Student: The target is a bacterial Ig-like domain-containing protein from Magnetococcus, possibly just one domain of it: MSNCIDGTLGVNFTKRASRPDFQLGHTVRGNENTLWIYVLAAEAVATGSCTVNTTTYALTDAAGNHTAEAAFAAGEYGWVKQSAGLTV

The starting design is a 73-residue minibinder: SPSPSLYEKTITVDGKTVIVIANKKDKFVIVFVDGFLYPIKYEKGGKLISPPPELTKKQIKEIEKFLKEVEKQ

Folding the sequences together gives this model.
């Protein structure tokens, strides 16, 4: 894999932004074979378990198959990590 | 955390499916149509603030109809 592991391409998985830095649904591999997806928070999302709508890529705070490594404010864009064992 | 602020509706306008997720607490809506997600702020009465040009007037009208119902909750 010539792509970055966590931060090699300048991707900061804890960064949150009010306008998109990437296309929604864009995926990146991180360290230790983790997979990250770019999403838009429909509400405030706490650090921890969260739900990604795989059709729209809207993020909600409901426990689900992804993990927020930093909190989102409502309307923020950012990365969430896929749970181990989840297929795309 | 209080999830009751989120209201979701799927509408069909001119044969296109429009998914609408309204955040009443923060007064914005996320609209999914034609494979794209549009976050749009709205006013207390349910009117969209500067809706993107990709939305048709008919789509905007149906979204605002839903937002008026959300604001009555």
């Amino acid at each position: 894999m010539s792509n970055c592991i966590d931060g090699t391409l300048g991707v900061n998985f804890t960064k949150r932004a009010s306008r998109p830095d990437f296309q929604l649904g864009h995926t990146v591999r991180g360290n230790e074979n983790t997979l990250w997806i770019y999403v838009l928070a429909a509400e405030a999302v706490a650090t921890g378990s969260c739900t990604v709508n795989t059709t729209t890529y809207a993020l909600t705070d409901a426990a689900g198959n992804h993990t927020a490594e930093a909190a989102f404010a409502a309307g923020e864009y950012g990365w969430v990590k896929q749970s181990a064992g989840l297929t795309v | 955390s209080p999830s009751p602020s989120l209201y979701e509706k799927t509408i069909t306008v001119d044969g296109k499916t429009v998914i609408v997720i309204a955040n009443k607490k923060d007064k914005f809506v996320i609209v999914f149509v034609d494979g794209f997600l549009y976050p749009i702020k709205y006013e207390k009465g349910g009117k969209l603030i500067s809706p993107p040009p990709e939305l048709t007037k008919k789509q905007i009208k149906e979204i605002e109809k839903f937002l008026k119902e959300v604001e009555k909750q």

How does it sit?

Tutor: It lays its strands against the target. Binder Leu6 meets target Ala42 and Glu43, while binder Asn23 hydrogen-bonds to the backbone of that alanine. Binder Asp26, Phe28 and Ile30 together cover target Leu40, Ala42, Ala74 and Gly75. Binder Phe32 rests on target Thr55 and Thr56. On the fourth strand, Leu37 reaches target Leu24, Leu40, Thr56 and Ala58, and Pro39 also touches target Leu40. All the structures and outcomes we discuss are model predictions, plausible but untested by experiment.

Student: What does L6D+F28Y+L37T do?

Tutor: Predicted binding is greatly reduced, and the model cannot place the mutant reliably. Three hydrophobic contact residues become more polar, and Asp6 would put a negative charge near target Glu43. Any of these could be responsible.

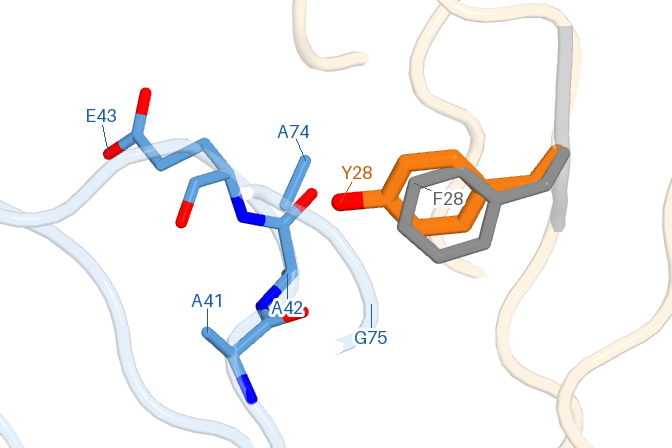
F28Y, overlaid on the starting pose near target Ala42, Ala74 and Gly75, with the old side chain gray, the new one orange and target residues blue. Only one of the repeated predictions is pictured each time, with dashes for its possible hydrogen bonds; only those that persist from model to model count as bonds in the text.

Student: And F28A+F32Y?

Tutor: This is predicted to diminish binding. Tyr32 still lies against target Thr55 and Thr56, but Ala28 gives up the ring's contacts with target Ala42, Ala74 and Gly75. That lost coverage is a likely cause, though the tyrosine may contribute.

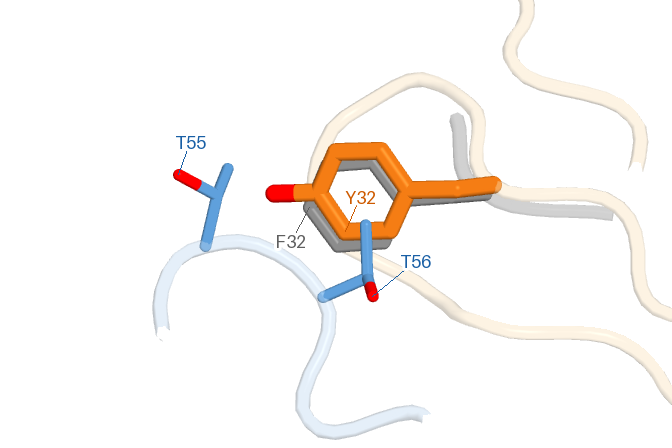
F32Y beside target Thr55 and Thr56.

Student: What about L6Y+F28Y+F32W?

Tutor: Predicted binding falls sharply, with no dependable pose. All three contact residues grow and gain a polar group, so crowding or a buried, unpaired hydrogen-bond donor could be at fault.

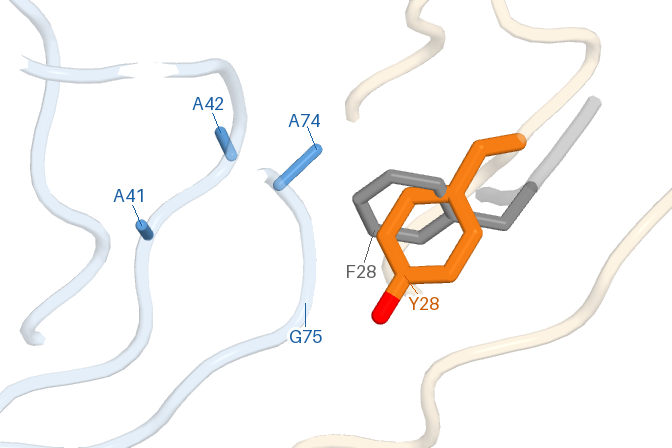
F28Y near target Ala41, Ala42, Ala74 and Gly75.

Student: How does S1G+L6W+P39Q fare?

Tutor: Predicted binding is much reduced, and the pose is uncertain. Binder Ser1 has no lasting contact to lose, so suspicion falls on bulky tryptophan beside target Ala42 and Glu43, or glutamine replacing the proline at target Leu40.

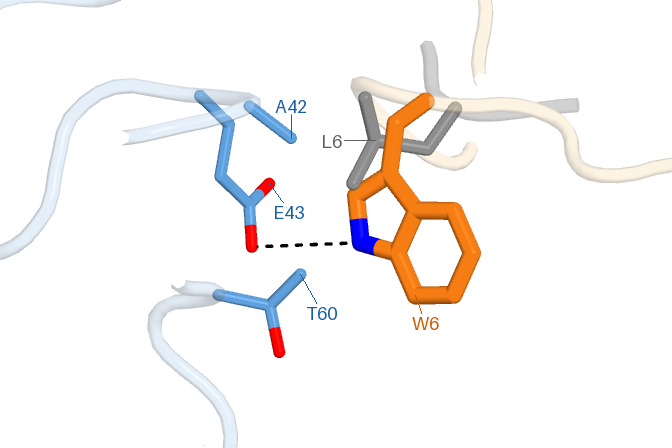
L6W near target Ala42, Glu43 and Thr60.

Student: And N23M+F32V?

Tutor: It is predicted to diminish binding severely, leaving no trustworthy placement. Methionine cannot reproduce asparagine's hydrogen bond to the backbone of target Ala42, and valine has less reach toward target Thr55 and Thr56 than phenylalanine.

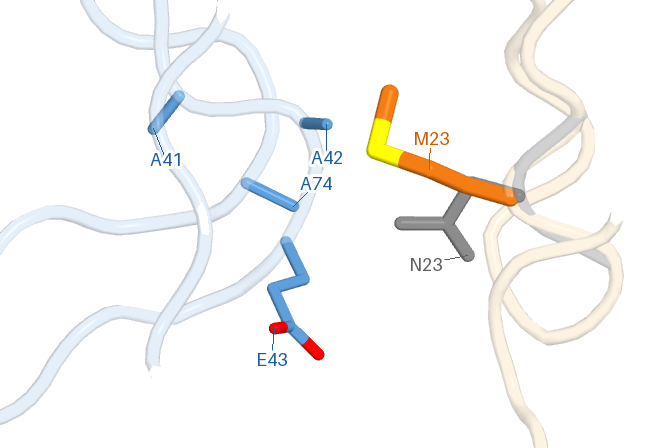
N23M, overlaid on the starting pose near target Ala41, Ala42, Glu43 and Ala74.

Student: What happens with F32Y+L37M+P39V?

Tutor: Predicted binding drops steeply. These look like mild edits around target Leu40 and Thr56, yet the model settles on no clear pose, so contacts cannot explain the result.

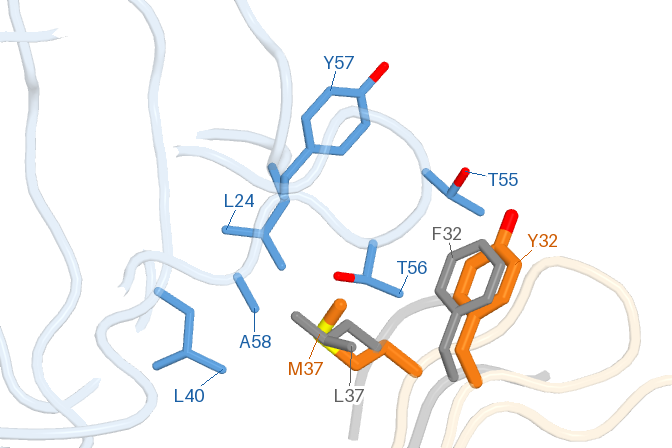
L37M and F32Y near target Leu24, Leu40, Thr55 and Thr56.

Student: And L6E+F28Y+F32L?

Tutor: Predicted binding is greatly reduced, again without a reliable pose. Glu6 may repel target Glu43. Every mutant carrying Tyr28 so far has fared this way, but each also changes binder Leu6, so the two cannot be separated.

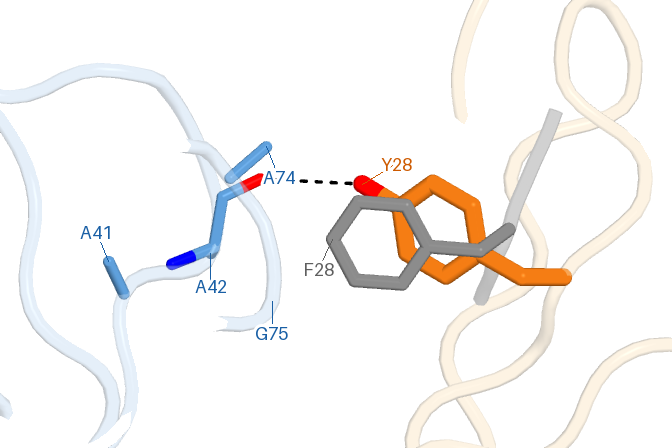
F28Y beside target Ala42, Ala74 and Gly75.

Student: What does L37A+P39K do?

Tutor: It is predicted to boost binding greatly, and this mutant becomes the incumbent. Ala37 only grazes target Leu24 and Thr56, where leucine made broader contact. Lys39 keeps the contact with target Leu40, adds one with Gly75, and hydrogen-bonds to the backbones of target Ser18 and Gly75. Binder Ile19 and Ile21 now reach target Thr56 too.

Lysine suits such a spot, since its carbon chain can lie along a hydrophobic surface while its amine finds backbone carbonyls. The smaller Ala37 may also let the sheet settle closer. Neither edit is tested alone.

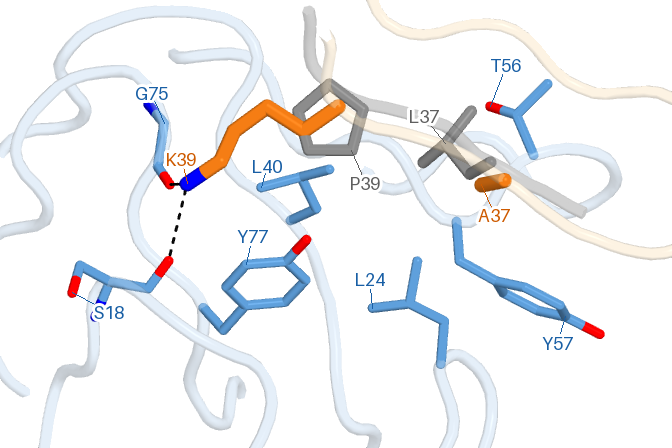
L37A and P39K among target Ser18, Leu24, Leu40, Thr56 and Gly75.

Student: With those carried forward, what about I30T+F36L?

Tutor: Predicted binding is far below the incumbent's, and the placement is uncertain. Threonine brings a hydroxyl to where isoleucine covers target Leu40 and Ala42, probably a poor match for those nonpolar side chains. Binder Phe36 has no regular contact with the target, though it might support the fold.

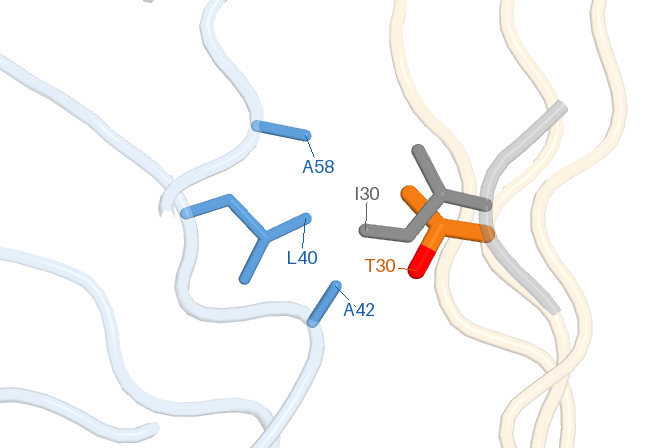
I30T near target Leu40, Ala42 and Ala58.

Student: And F32Q+K39R?

Tutor: Predicted binding is reduced. Arg39 reproduces lysine's contacts and hydrogen bonds, while Gln32 keeps target Thr56 but loses Thr55. Binder Ile19 picks up that threonine and Ile30 reaches target Ala58, evidently without making up the difference. Losing the ring seems the likelier cost.

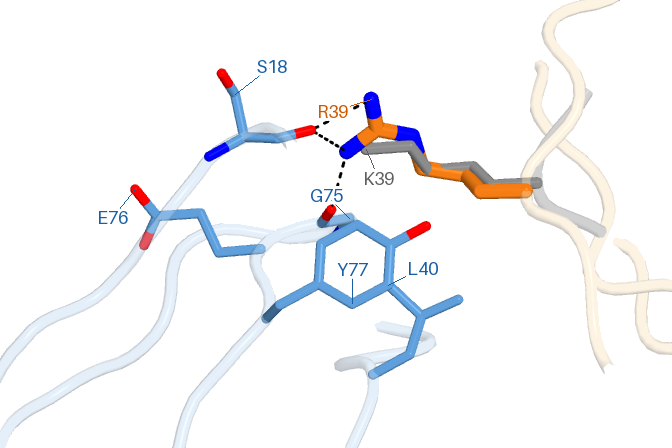
K39R beside target Ser18, Leu40 and Gly75.

Student: How about F32L+F36L?

Tutor: Here predicted binding is much reduced. Leu32 still meets target Thr55 and Thr56, and Leu36, like the phenylalanine before it, makes no lasting contact. The contacts therefore offer no explanation, though either ring might provide a fit that leucine cannot.

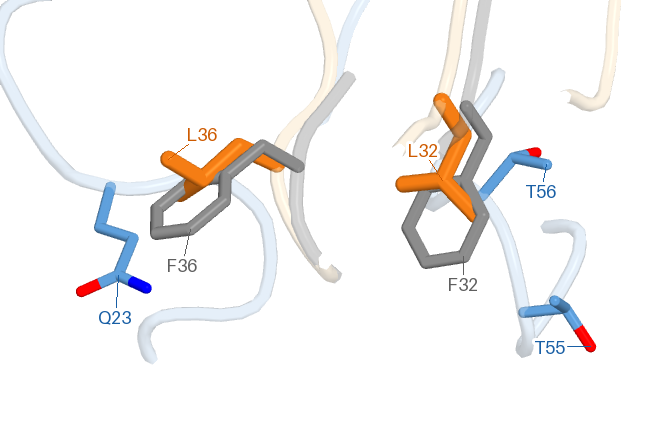
F32L and F36L with target Gln23, Thr55 and Thr56.

Student: What does F28L+I30F+K39P do?

Tutor: Predicted binding is improved, making this the incumbent, with Ala37 retained. Phe30 keeps isoleucine's contacts with target Leu40 and Ala42 and extends to Ala41 and Gly75. Leu28 withdraws to target Ala74 alone. The restored Pro39 touches only target Leu40, giving up lysine's hydrogen bonds. Binder Ile21 loses target Thr56, and binder Phe32 loses target Thr55.

In effect, the ring moves along the strand. Alanine and glycine leave a low surface that a flat ring can cover, and position 30 may offer a better angle, although the edits share the credit. Lysine's hydrogen bonds appear dispensable in this setting.

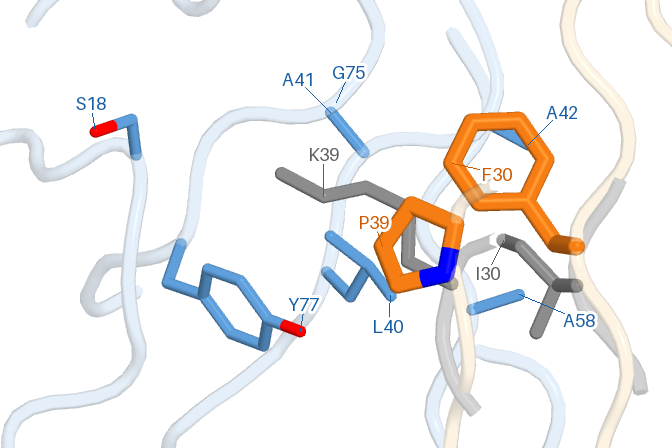
I30F and K39P near target Ser18, Leu40, Ala41, Ala42 and Gly75.

Student: From that incumbent, what about D26L+F30W?

Tutor: This is predicted to diminish binding sharply, and no convincing pose emerges. Tryptophan may be too large for phenylalanine's place over target Leu40 and Ala42. Binder Asp26 only brushes target Ala74, but replacing it could disturb the binder's loop.

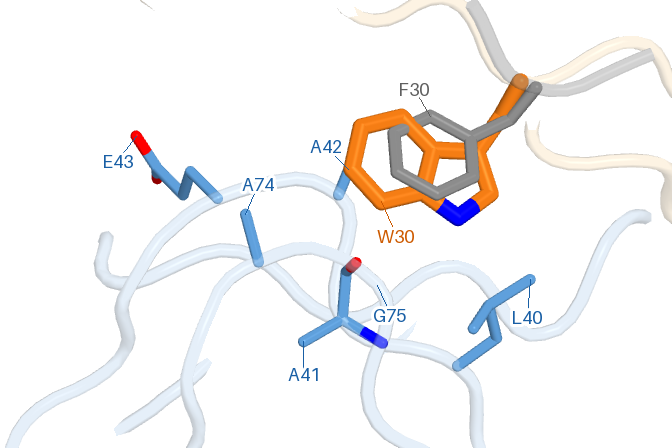
F30W near target Leu40, Ala41, Ala42 and Gly75.

Student: And I19Y+N23H+F30I?

Tutor: Predicted binding is greatly reduced. Tyr19 stays on target Thr56, but His23 trades the hydrogen bond to target Ala42 for contact with Glu43, and Ile30 loses target Ala41 and Gly75. With leucine at 28, no ring remains over this patch. A new hydrogen bond from binder Ser5 to target Glu43 apparently does not compensate.

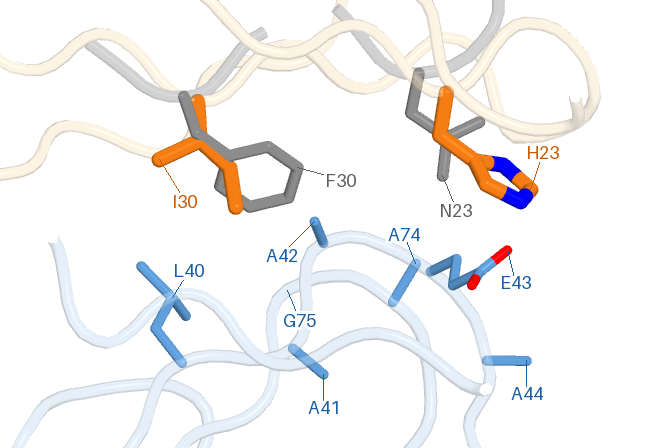
F30I and N23H near target Leu40, Ala41, Ala42, Glu43 and Gly75.

Student: How does L6Y+F32G fare?

Tutor: Predicted binding falls a long way, with no credible placement. The incumbent's Leu6 fits against target Ala42, Glu43 and Thr60, where tyrosine may be too bulky. Glycine removes the side chain resting on target Thr56 and tends to destabilize strands.

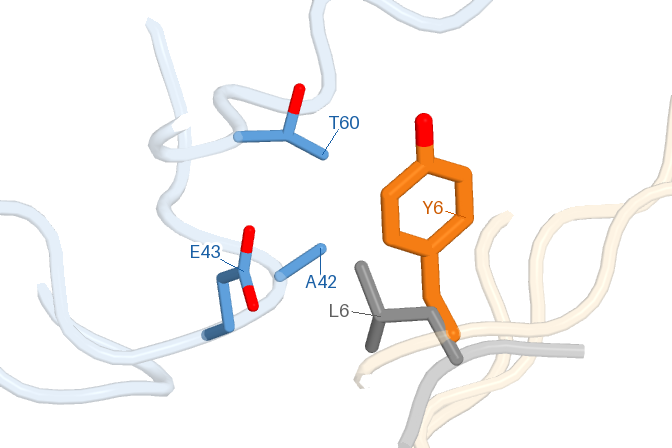
L6Y beside target Ala42, Glu43 and Thr60.

Student: What about E8Q+F30Y+F32L?

Tutor: Predicted binding is much reduced. Tyr30 keeps target Leu40 but leaves Ala41, Ala42 and Gly75 for Thr56 and Ala58, hydrogen-bonding to the threonine's backbone. Binder Leu6 also loses target Ala42, and Gln8 drops a faint contact with target Asn53. Leu32 stays on target Thr56, and Asp26 gains firmer contact with target Ala74. The hydroxyl may draw the ring away from the patch it covers best.

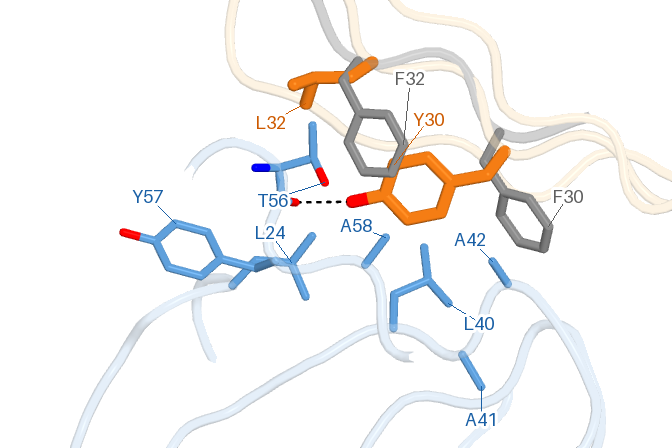
F30Y and F32L near target Leu40, Ala42, Thr56 and Ala58.

Student: And I19F+F32E?

Tutor: It is predicted to diminish binding greatly. Both new side chains still touch target Thr56, but their neighbors shift. Binder Leu6 loses target Ala42, Leu28 loses target Ala74, and Phe30 exchanges target Gly75 for Thr56. Binder Ile21 and Asp26 take up the two alanines. The added bulk or a partly buried charge may be unsettling the fit.

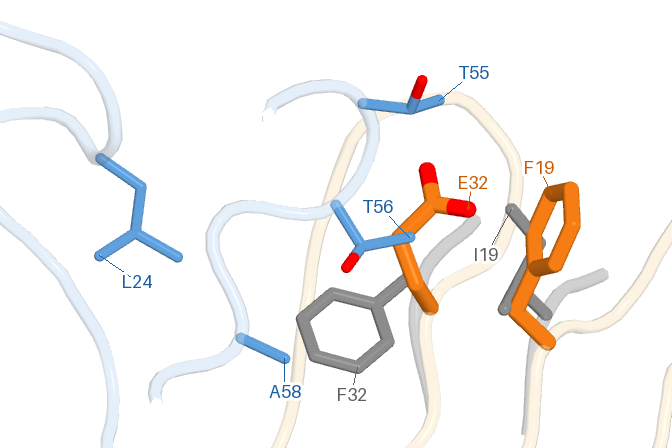
F32E and I19F near target Leu24, Thr55, Thr56 and Ala58.

Student: What does L6S+E8N+I19Y do?

Tutor: Predicted binding is reduced by a wide margin. Ser6 leaves target Ala42 and Thr60 and only skims Glu43, while Asn8 loses the light touch on target Asn53. Tyr19 adds target Thr55 and Phe32 adds target Ala58, but these gains probably cannot replace leucine's coverage.

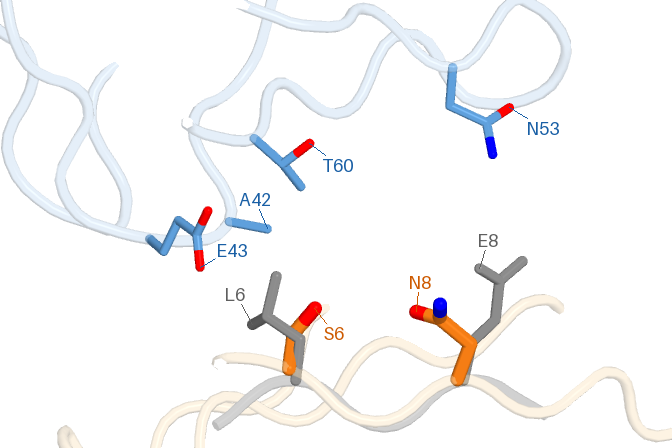
L6S and E8N near target Ala42, Glu43, Asn53 and Thr60.

Student: Which design is best overall?

Tutor: The one carrying F28L+I30F+L37A, with proline back at 39. Its predicted binding is greatly improved over the start, and its interface is modelled with confidence: SPSPSLYEKTITVDGKTVIVIANKKDKLVFVFVDGFAYPIKYEKGGKLISPPPELTKKQIKEIEKFLKEVEKQ

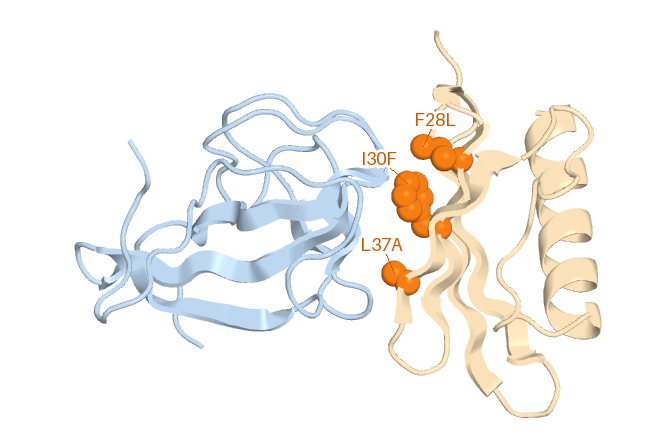
The final complex, with the target pale blue, the binder pale orange and side chains that differ from the start as orange spheres.

Student: So what does this target want from a binder?

Tutor: The predictions favor nonpolar side chains fitted to a low surface. At the center, binder Phe30 covers target Leu40, Ala41, Ala42 and Gly75, with Leu28 beside it on target Ala74. On one side, binder Leu6 meets target Ala42, Glu43 and Thr60, and Asn23 bonds to the backbone of target Ala42. On the other, binder Ile19 and Phe32 cover target Thr56. Small alanine is favored at binder position 37, while 39, against target Leu40, accommodates proline or lysine depending on its neighbors.

The predictions disfavor acidic, tiny or aromatic residues at binder position 6, aromatics at 19, losing Asn23, polar or oversized residues at 30, and every replacement tried for Phe32. Because the edits come in combinations, these preferences are inferences, and an extra contact or hydrogen bond alone does not ensure better predicted binding.